# Shaping a nanobody against an alpha/beta hydrolase fold protein

The target is an alpha/beta hydrolase fold protein from Pseudomonadota, possibly a single domain of it. The site is largely helical, with exposed hydrophobic side chains beside a stretch rich in acidic residues and proline.

Target sequence: MNAVKPKQPDGRSAASTAALVLIPGMLNDRSIWDEVIAGVRRQLGDKVHVLVADVITQVSIADMARDAWRQLADVPAQTPCFVAGFSMGGYVALEMLSHPLRPIREAWLISTSGLPESPNSAPMREKAIASFEKDFEKAIQATARWGTFEKASEALEPLIGAMRKLGAQVAIRQTRAIMQRRDLREALRTLDVPVHVLCGKEDRITPPDLSEELSLSIPGAQLQWVEKAGHMLPLEQPAFIARSLCARLVA

Starting nanobody: EVQLVESGGGVVQPGGSLRLSCAASGFTLRDYNNYWYRQAAGIERELIASIFSGGIANYVDSVKGRFTISRDNSENTMYLQMNSLRAEDTGLYYCAAMPPGISLELDMYWGQGTLVTVSS

Backbone model:
Amino acid sequence: MNAVKPKQPDGRSAASTAALVLIPGMLNDRSIWDEVIAGVRRQLGDKVHVLVADVITQVSIADMARDAWRQLADVPAQTPCFVAGFSMGGYVALEMLSHPLRPIREAWLISTSGLPESPNSAPMREKAIASFEKDFEKAIQATARWGTFEKASEALEPLIGAMRKLGAQVAIRQTRAIMQRRDLREALRTLDVPVHVLCGKEDRITPPDLSEELSLSIPGAQLQWVEKAGHMLPLEQPAFIARSLCARLVA
Amino acid sequence: EVQLVESGGGVVQPGGSLRLSCAASGFTLRDYNNYWYRQAAGIERELIASIFSGGIANYVDSVKGRFTISRDNSENTMYLQMNSLRAEDTGLYYCAAMPPGISLELDMYWGQGTLVTVSS
């Protein structure tokens, strides 16, 4: 078994009281977390070492989780670690929680689900892949509108621009990774980590029912609804997320 | 082979009621998120009511309290009960469905629409 060795302390890592791993969703780069990070910095400054996971190159959710663990390798062993996963990043966070390589103090599961992929979704997944291949620009425009609540077109442009930059092949690879994700339901029933489930009341991609089910499947999980928000919570309600994180990161 | 068929549209006076039906074949409605849209002449389709795979329902403000979305899983059919109808409710009503966790609205299953006319 290949255990990740803690890196020797450096001045930056040794100064932080917590490490926070933020995991993006499908077709997101780190910029989906920019406003949340700004909120955490305003309240907690350098007390929190913030890491954003790379989920762009991998072929499976489990591989994304493994790579996220590697980013924590430089964090001193005694520094408490926290994870927040958005959408597909929630599936990654659940993999990390189910197969931990070091203790995770608390977790946030945002706009996501604890269920495995339904076989009934396969035809629609293949249609989505075909749409990405045929007209990627149309697909990302539609995704941004569907995934947000009452956002003006120009407010969506940074989100769409990031999706455009990542490209159709990333989208297809991530879709297939989502389809092949492991069934973690038994592992979730025995999690011993405080979990916060956040869901926009207007989420049309992972609707409120999925967050309700997720919160019921994890012992002691706390579910919070976010008013006037759709699927893209880190973009739509970054202050809410930042407040939830900051309340726990140095508690 | 996948099909959604709306029925129940018609002409009704203001203050009246109608019940629309959306019968599904080729897939199980309960496993999907289900939607009602309406389209007035010259206006883009608007989402007005949703019932998600777990049974939670959402409504836009203009219909909240007057319209009720429901599903009969044994009949694989979704309904929209429309009460206190107003002239501005006139339009073509579509049902739609999509599995949870899919982000592309473009790939929904759609019905062909049923016309509702509210006129005195």
């Amino acid at each position: 078994m290949n255990a990740v060795k803690p890196k020797q302390p450096d001045g930056r890592s040794a100064a932080s009281t917590a490490a926070l791993v933020l995991i993006p969703g499908m077709l997101n780069d780190r910029s989906i977390w920019d406003e949340v990070i700004a909120g955490v910095r305003r309240q907690l400054g350098d007390k929190v070492h913030v890491l954003v996971a790379d989920v762009i190159t991998q072929v499976s959710i489990a591989d994304m989780a493994r790579d996220a663990w590697r980013q924590l390798a430089d964090v001193p062993a005694q520094t408490p670690c926290f994870v927040a996963g958005f959408s597909m990043g929630g599936y990654v966070a659940l993999e990390m929680l189910s197969h931990p390589l070091r203790p995770i103090r608390e977790a946030w599961l945002i706009s996501t689900s604890g269920l495995p992929e339904s076989p009934n979704s396969a035809p629609m997944r293949e249609k989505a892949i075909a749409s990405f291949e045929k007209d990627f620009e149309k697909a990302i425009q539609a995704t941004a509108r569907w995934g947000t609540f009452e956002k003006a077109s120009e407010a969506l442009e940074p989100l769409i621009g990031a999706m455009r930059k990542l490209g159709a092949q990333v989208a297809i690879r991530q879709t297939r990774a989502i389809m092949q994700r492991r069934d973690l339901r038994e592992a979730l029933r025995t999690l011993d980590v405080p979990v916060h489930v956040l869901c926009g009341k207007e989420d049309r991609i992972t609707p409120p029912d999925l967050s309700e089910e997720l919160s019921l499947s994890i012992p002691g999980a706390q579910l919070q609804w976010v008013e006037k928000a759709g699927h893209m919570l880190p973009l739509e309600q970054p202050a809410f997320i930042a407040r939830s994180l900051c309340a726990r990161l140095v508690a | 082979e996948v099909q959604l068929v709306e029925s129940g549209g018609g002409v009704v006076q203001p203050g009246g009621s109608l019940r629309l039906s959306c019968a599904a074949s080729g897939f199980t409605l309960r496993d999907y998120n289900n939607y009602w849209y309406r389209q007035a002449a010259g206006i883009e389709r608007e989402l007005i009511a949703s019932i998600f795979s777990g049974g939670i329902a959402n409504y836009v403000d203009s219909v909240k309290g007057r319209f009720t979305i429901s599903r009969d899983n044994s009949e694989n059919t979704m309904y929209l009960q429309m009460n206190s109808l107003r002239a501005e409710d006139t339009g073509l009503y579509y049902c739609a469905a999509m599995p949870p966790g899919i982000s592309l609205e473009l790939d929904m299953y759609w019905g062909q629409g049923t016309l509702v006319t509210v006129s005195s």

Numbering runs sequentially along each chain and follows no antibody scheme. The nanobody's CDR3 lies across target Met124, Ile205 and Trp146, CDR2 meets target Pro207 to Asp209, and CDR1 reaches target Asn120. All structures and binding effects here are computed, and would need confirming by experiment.

## Round 1: Phe52Tyr

Phe52 in CDR2 rests against target Pro207 and Pro208. With tyrosine there, the modelled interface improves, and the variant becomes the incumbent, the design on which further mutations are made.

The ring stays on Pro207, while binder Asn58 moves its hydrogen bond from the target's Lys201 backbone to Glu202, and binder Met98 gains target Met124. The new hydroxyl has no evident partner, so the benefit may come from these neighbouring adjustments.

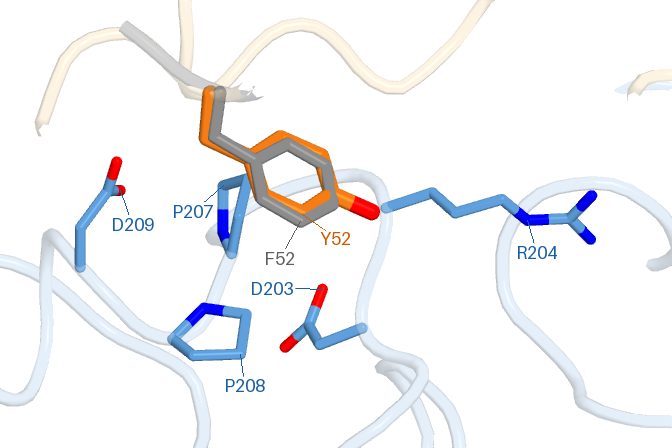
Phe52Tyr beside target Pro207 and Pro208, with the old side chain gray, the new one orange and target residues blue. Here and below, any dashes link polar atoms that lie close in one sampled model; the text follows the consensus of the predictions, so the two can differ.

## Round 2: Ser53Ala/Gly101Trp/Asp107Val

The Ser53 backbone in CDR2 hydrogen-bonds to target Asp209. In CDR3, the Gly101 backbone bonds to target Arg125 and Ile205, and Asp107 engages target Lys127, Ala128 and Ser131.

The combination comes out far behind in the prediction, and the incumbent stays. The nanobody cannot be placed reliably. Tryptophan may be too bulky where the backbone approaches so closely, but the three effects cannot be separated.

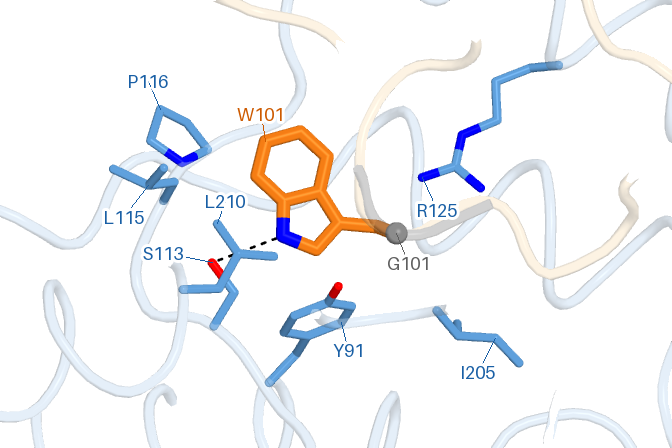
Gly101Trp among target Tyr91, Arg125, Ile205 and Leu210.

## Round 3: Met108Asp

Met108 in CDR3 lies against target Trp146. The aspartate variant is expected to be a much weaker binder and is dropped. No dependable binding geometry emerges, plausibly because a short, charged side chain is a poor substitute for methionine against an indole ring.

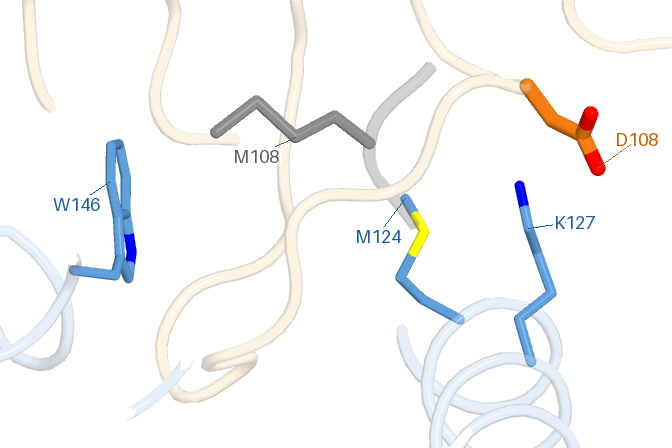
Met108Asp, laid onto the incumbent's pose, near target Met124, Lys127 and Trp146.

## Round 4: Asp107Trp

Asp107 hydrogen-bonds to target Ser131 and the Ala128 backbone, and through its own backbone to Lys127. The modelled interface deteriorates with tryptophan, so aspartate is retained.

Trp107 touches target Met124 and Lys127 and still bonds to Ser131, but the other hydrogen bonds disappear, as does binder Met98's contact with Met124. The extra surface apparently fails to repay those losses.

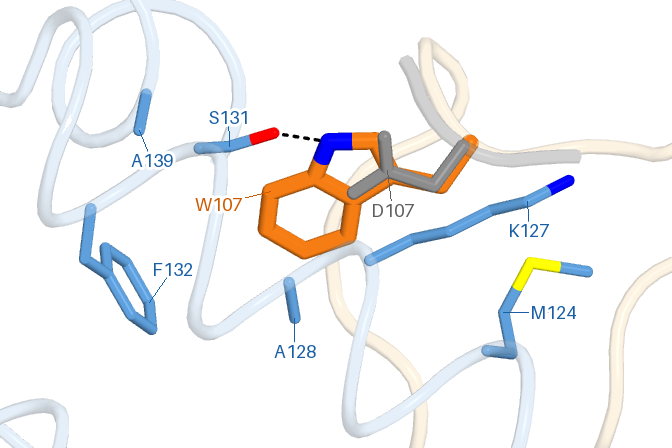
Asp107Trp alongside target Met124, Lys127, Ala128 and Ser131.

## Round 5: Tyr35His/Ser53Asp/Gly54Asp

Tyr35 in CDR1 contacts target Trp146, while the backbones of Ser53 and Gly54 in CDR2 bond to target Asp209. In the prediction this variant falls far behind the incumbent and is discarded.

Its placement is too uncertain to read contacts from. New carboxylates near Asp209 could be repelled, and histidine may cover Trp146 less well, though neither idea is tested alone.

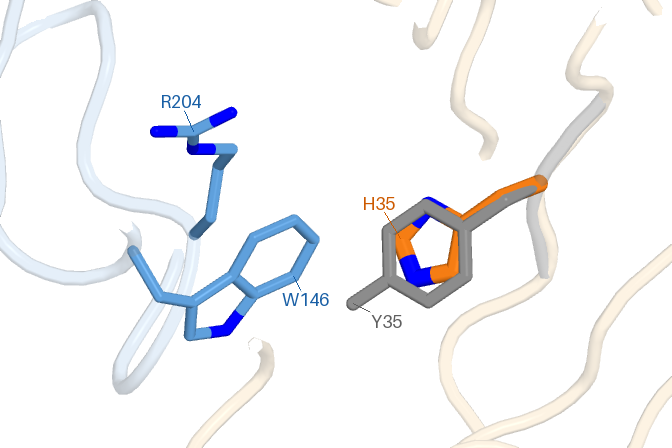
Tyr35His, superimposed on the incumbent's pose, with target Trp146 and Arg204.

## Round 6: Tyr52Leu/Asn58Leu/Leu106Ile

In CDR2, Tyr52 sits on target Pro207 and Asn58 bonds to target Glu202; in CDR3, Leu106 leans on target Lys138 and Ala142. The modelled interface deteriorates sharply, leaving the incumbent in place.

Both new leucines keep their neighbours, but Leu58 cannot make the hydrogen bond, and Ile106 only grazes target Ser131 and Lys138. The lost ring, the lost bond and the altered branching could each contribute.

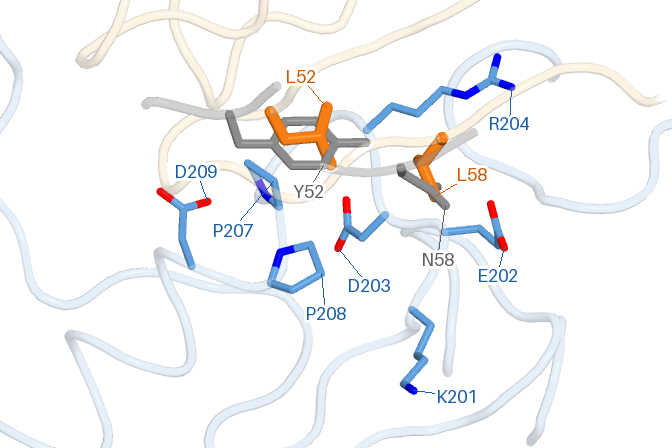
Tyr52Leu and Asn58Leu facing target Glu202, Pro207 and Pro208.

## Round 7: Gly54Leu

Gly54 meets the target through a backbone hydrogen bond to Asp209. Leucine comes out ahead in the prediction and is carried forward.

The bond survives, and the new side chain settles against target Asp209, Leu210 and Glu213. Binder Met98 loses target Met124, but covering surface that glycine left open probably outweighs this.

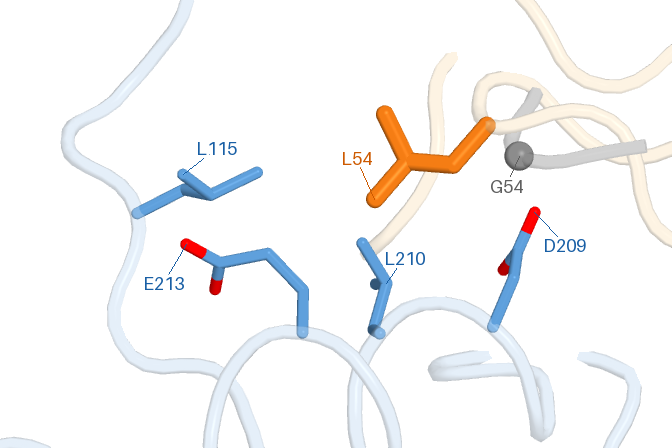
Gly54Leu with target Asp209, Leu210 and Glu213.

## Round 8: Ile56Arg/Met98Leu/Glu105Pro

Ile56 in CDR2 lies over target Pro208 and Asp209, and Met98 and Glu105 in CDR3 both touch target Trp146. This variant is expected to be a stronger binder and takes over as the incumbent.

Arg56 preserves the old contacts and adds a salt bridge to target Glu212, although it also nears the positive charge of target Lys201. Leu98 and Pro105 keep Trp146 while reaching target Met124 and Ala142, respectively. Charge pairing, broader hydrophobic contact and a stiffer loop are all plausible causes, and no single mutation can take the credit.

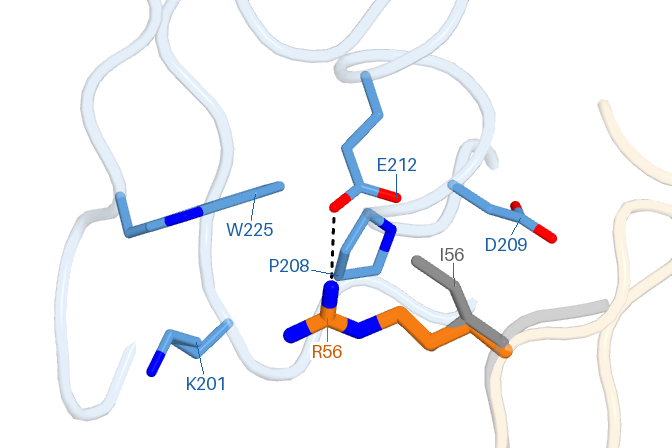
Ile56Arg amid target Lys201, Pro208, Asp209 and Glu212.

## Round 9: Met108Gly

This mutation removes the methionine side chain that meets target Trp146. The modelled interface deteriorates severely, and Met108 stays. Glycine loses Trp146 and merely brushes target Met124. Together with the aspartate result, this suggests that the hydrophobic contact itself matters, since removing it is costly even without adding charge.

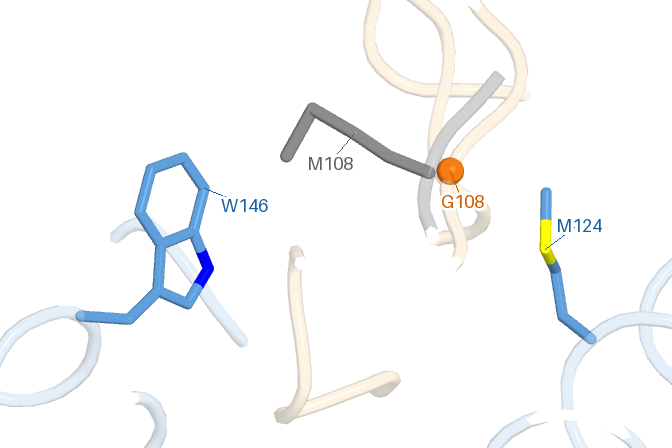
Met108Gly near target Met124 and Trp146.

## Round 10: Thr28Ser

Thr28 in CDR1 has no persistent contact with the target. Serine comes out about level in the prediction, so the incumbent is unchanged.

The backbones of binder Ser28 and Arg30 now bond to target Asn120, while binder Asp31 leaves Asn120 for target Ser118. This looks like an exchange of polar contacts of similar worth.

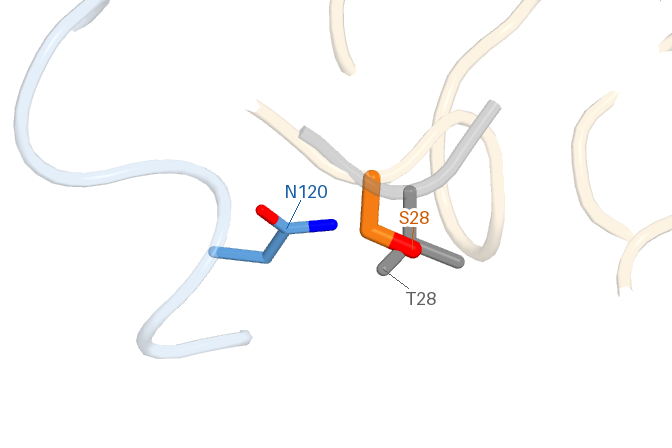
Thr28Ser next to target Asn120.

## Round 11: Asn58Tyr/Ala97Lys/Gly101Met

Asn58 bonds to target Glu202, Ala97 in CDR3 scarcely reaches target Met124, and the Gly101 backbone holds target Arg125 and Ile205. The result is expected to be a far weaker binder and is set aside.

Tyr58 and Met101 keep those hydrogen bonds, and Met101 adds target Leu210, while Lys97 finds no stable partner. However, binder Asp31 and Tyr32 lose their bonds to target Asn120. Added bulk may displace CDR1, though the local contacts do not reveal which mutation is responsible.

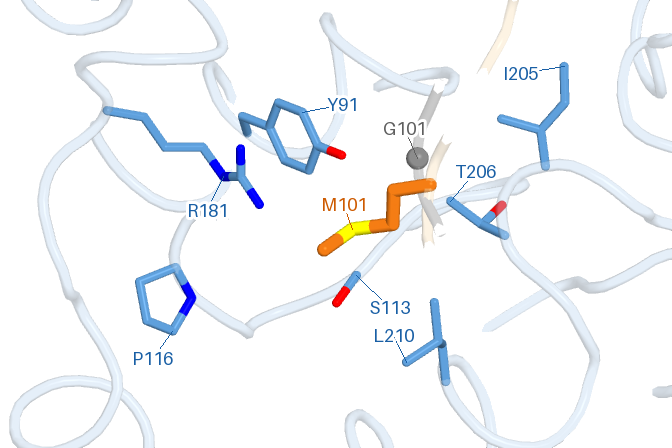
Gly101Met among target Tyr91, Ile205 and Leu210.

## Round 12: Tyr109Leu

Tyr109, at the end of CDR3, rests on target Met124. Leucine comes out behind in the prediction and is not kept.

Leu109 still touches Met124, and binder Tyr32 joins it there, but binder Leu98 loses that contact. Binder Arg56 also moves away from target Lys201, which should if anything help. The aromatic ring may simply organise the cluster around Met124 better.

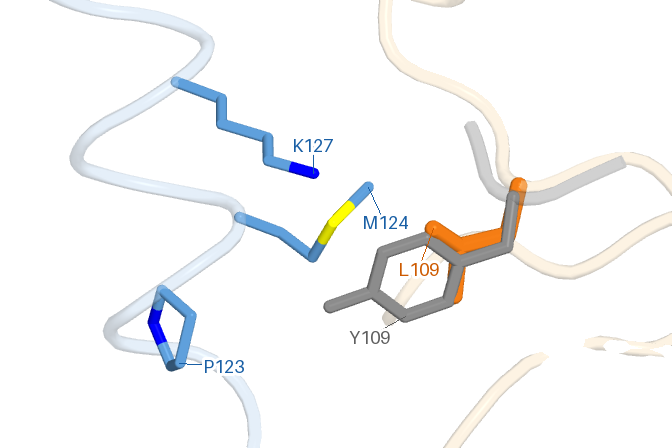
Tyr109Leu beside target Pro123, Met124 and Lys127.

## Round 13: Tyr52Asn

In the incumbent, Tyr52 covers target Pro207 and Asp209. With asparagine, a much weaker binder is expected, so tyrosine remains. The complex has no trustworthy arrangement. Aromatic rings sit well on proline, and a small amide probably cannot supply the surface that phenylalanine or tyrosine offers.

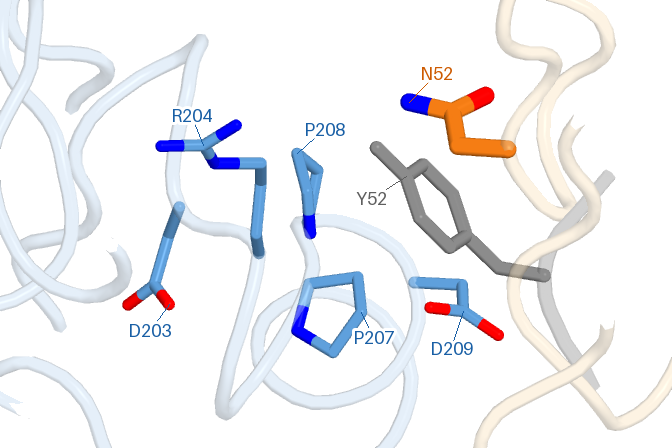
Tyr52Asn with target Pro207, Pro208 and Asp209.

## Round 14: Gly101Ala

Alanine adds just a methyl group where the Gly101 backbone bonds to target Arg125 and Ile205. The modelled interface deteriorates greatly, and the incumbent stands.

Those bonds vanish, leaving only glancing contacts with target Tyr91, Glu117, Arg125, Arg181 and Ile205, and binder Leu98 slips off target Met124. Methionine kept the bonds in round 11, so a side chain need not break them. More likely, glycine permits a close fit that larger residues disturb in different ways.

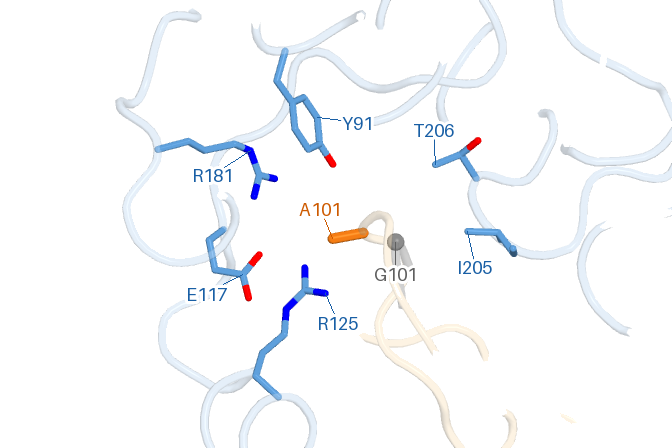
Gly101Ala surrounded by target Tyr91, Glu117, Arg125, Arg181 and Ile205.

## What this target wants from a binder

The best design is the round 8 incumbent, Phe52Tyr/Gly54Leu/Ile56Arg/Met98Leu/Glu105Pro. It comes out far ahead of the starting nanobody in the prediction, with a confidently modelled interface.

Final sequence: EVQLVESGGGVVQPGGSLRLSCAASGFTLRDYNNYWYRQAAGIERELIASIYSLGRANYVDSVKGRFTISRDNSENTMYLQMNSLRAEDTGLYYCAALPPGISLPLDMYWGQGTLVTVSS

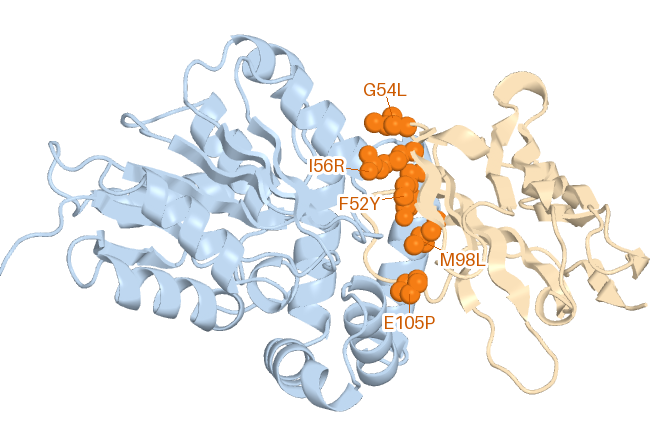
The final complex, with the target pale blue, the binder pale orange and side chains that differ from the start as orange spheres.

In CDR3, the predictions favor glycine at 101, methionine at 108 against target Trp146, tyrosine at 109 on target Met124, and aspartate over tryptophan at 107. In CDR2, they favor an aromatic ring at 52, preferably tyrosine, over target Pro207, and leucine at 54 reaching target Leu210. Arg56, paired with target Glu212, is favored as part of a set with the nonpolar Leu98 and Pro105 around target Trp146. Binder position 28 accepts threonine or serine about equally.

The predictions argue against adding a side chain at 101, putting a small or acidic residue at 108, or giving up the rings at 52 and 109. More tentatively, they also discourage acidic residues opposite target Asp209.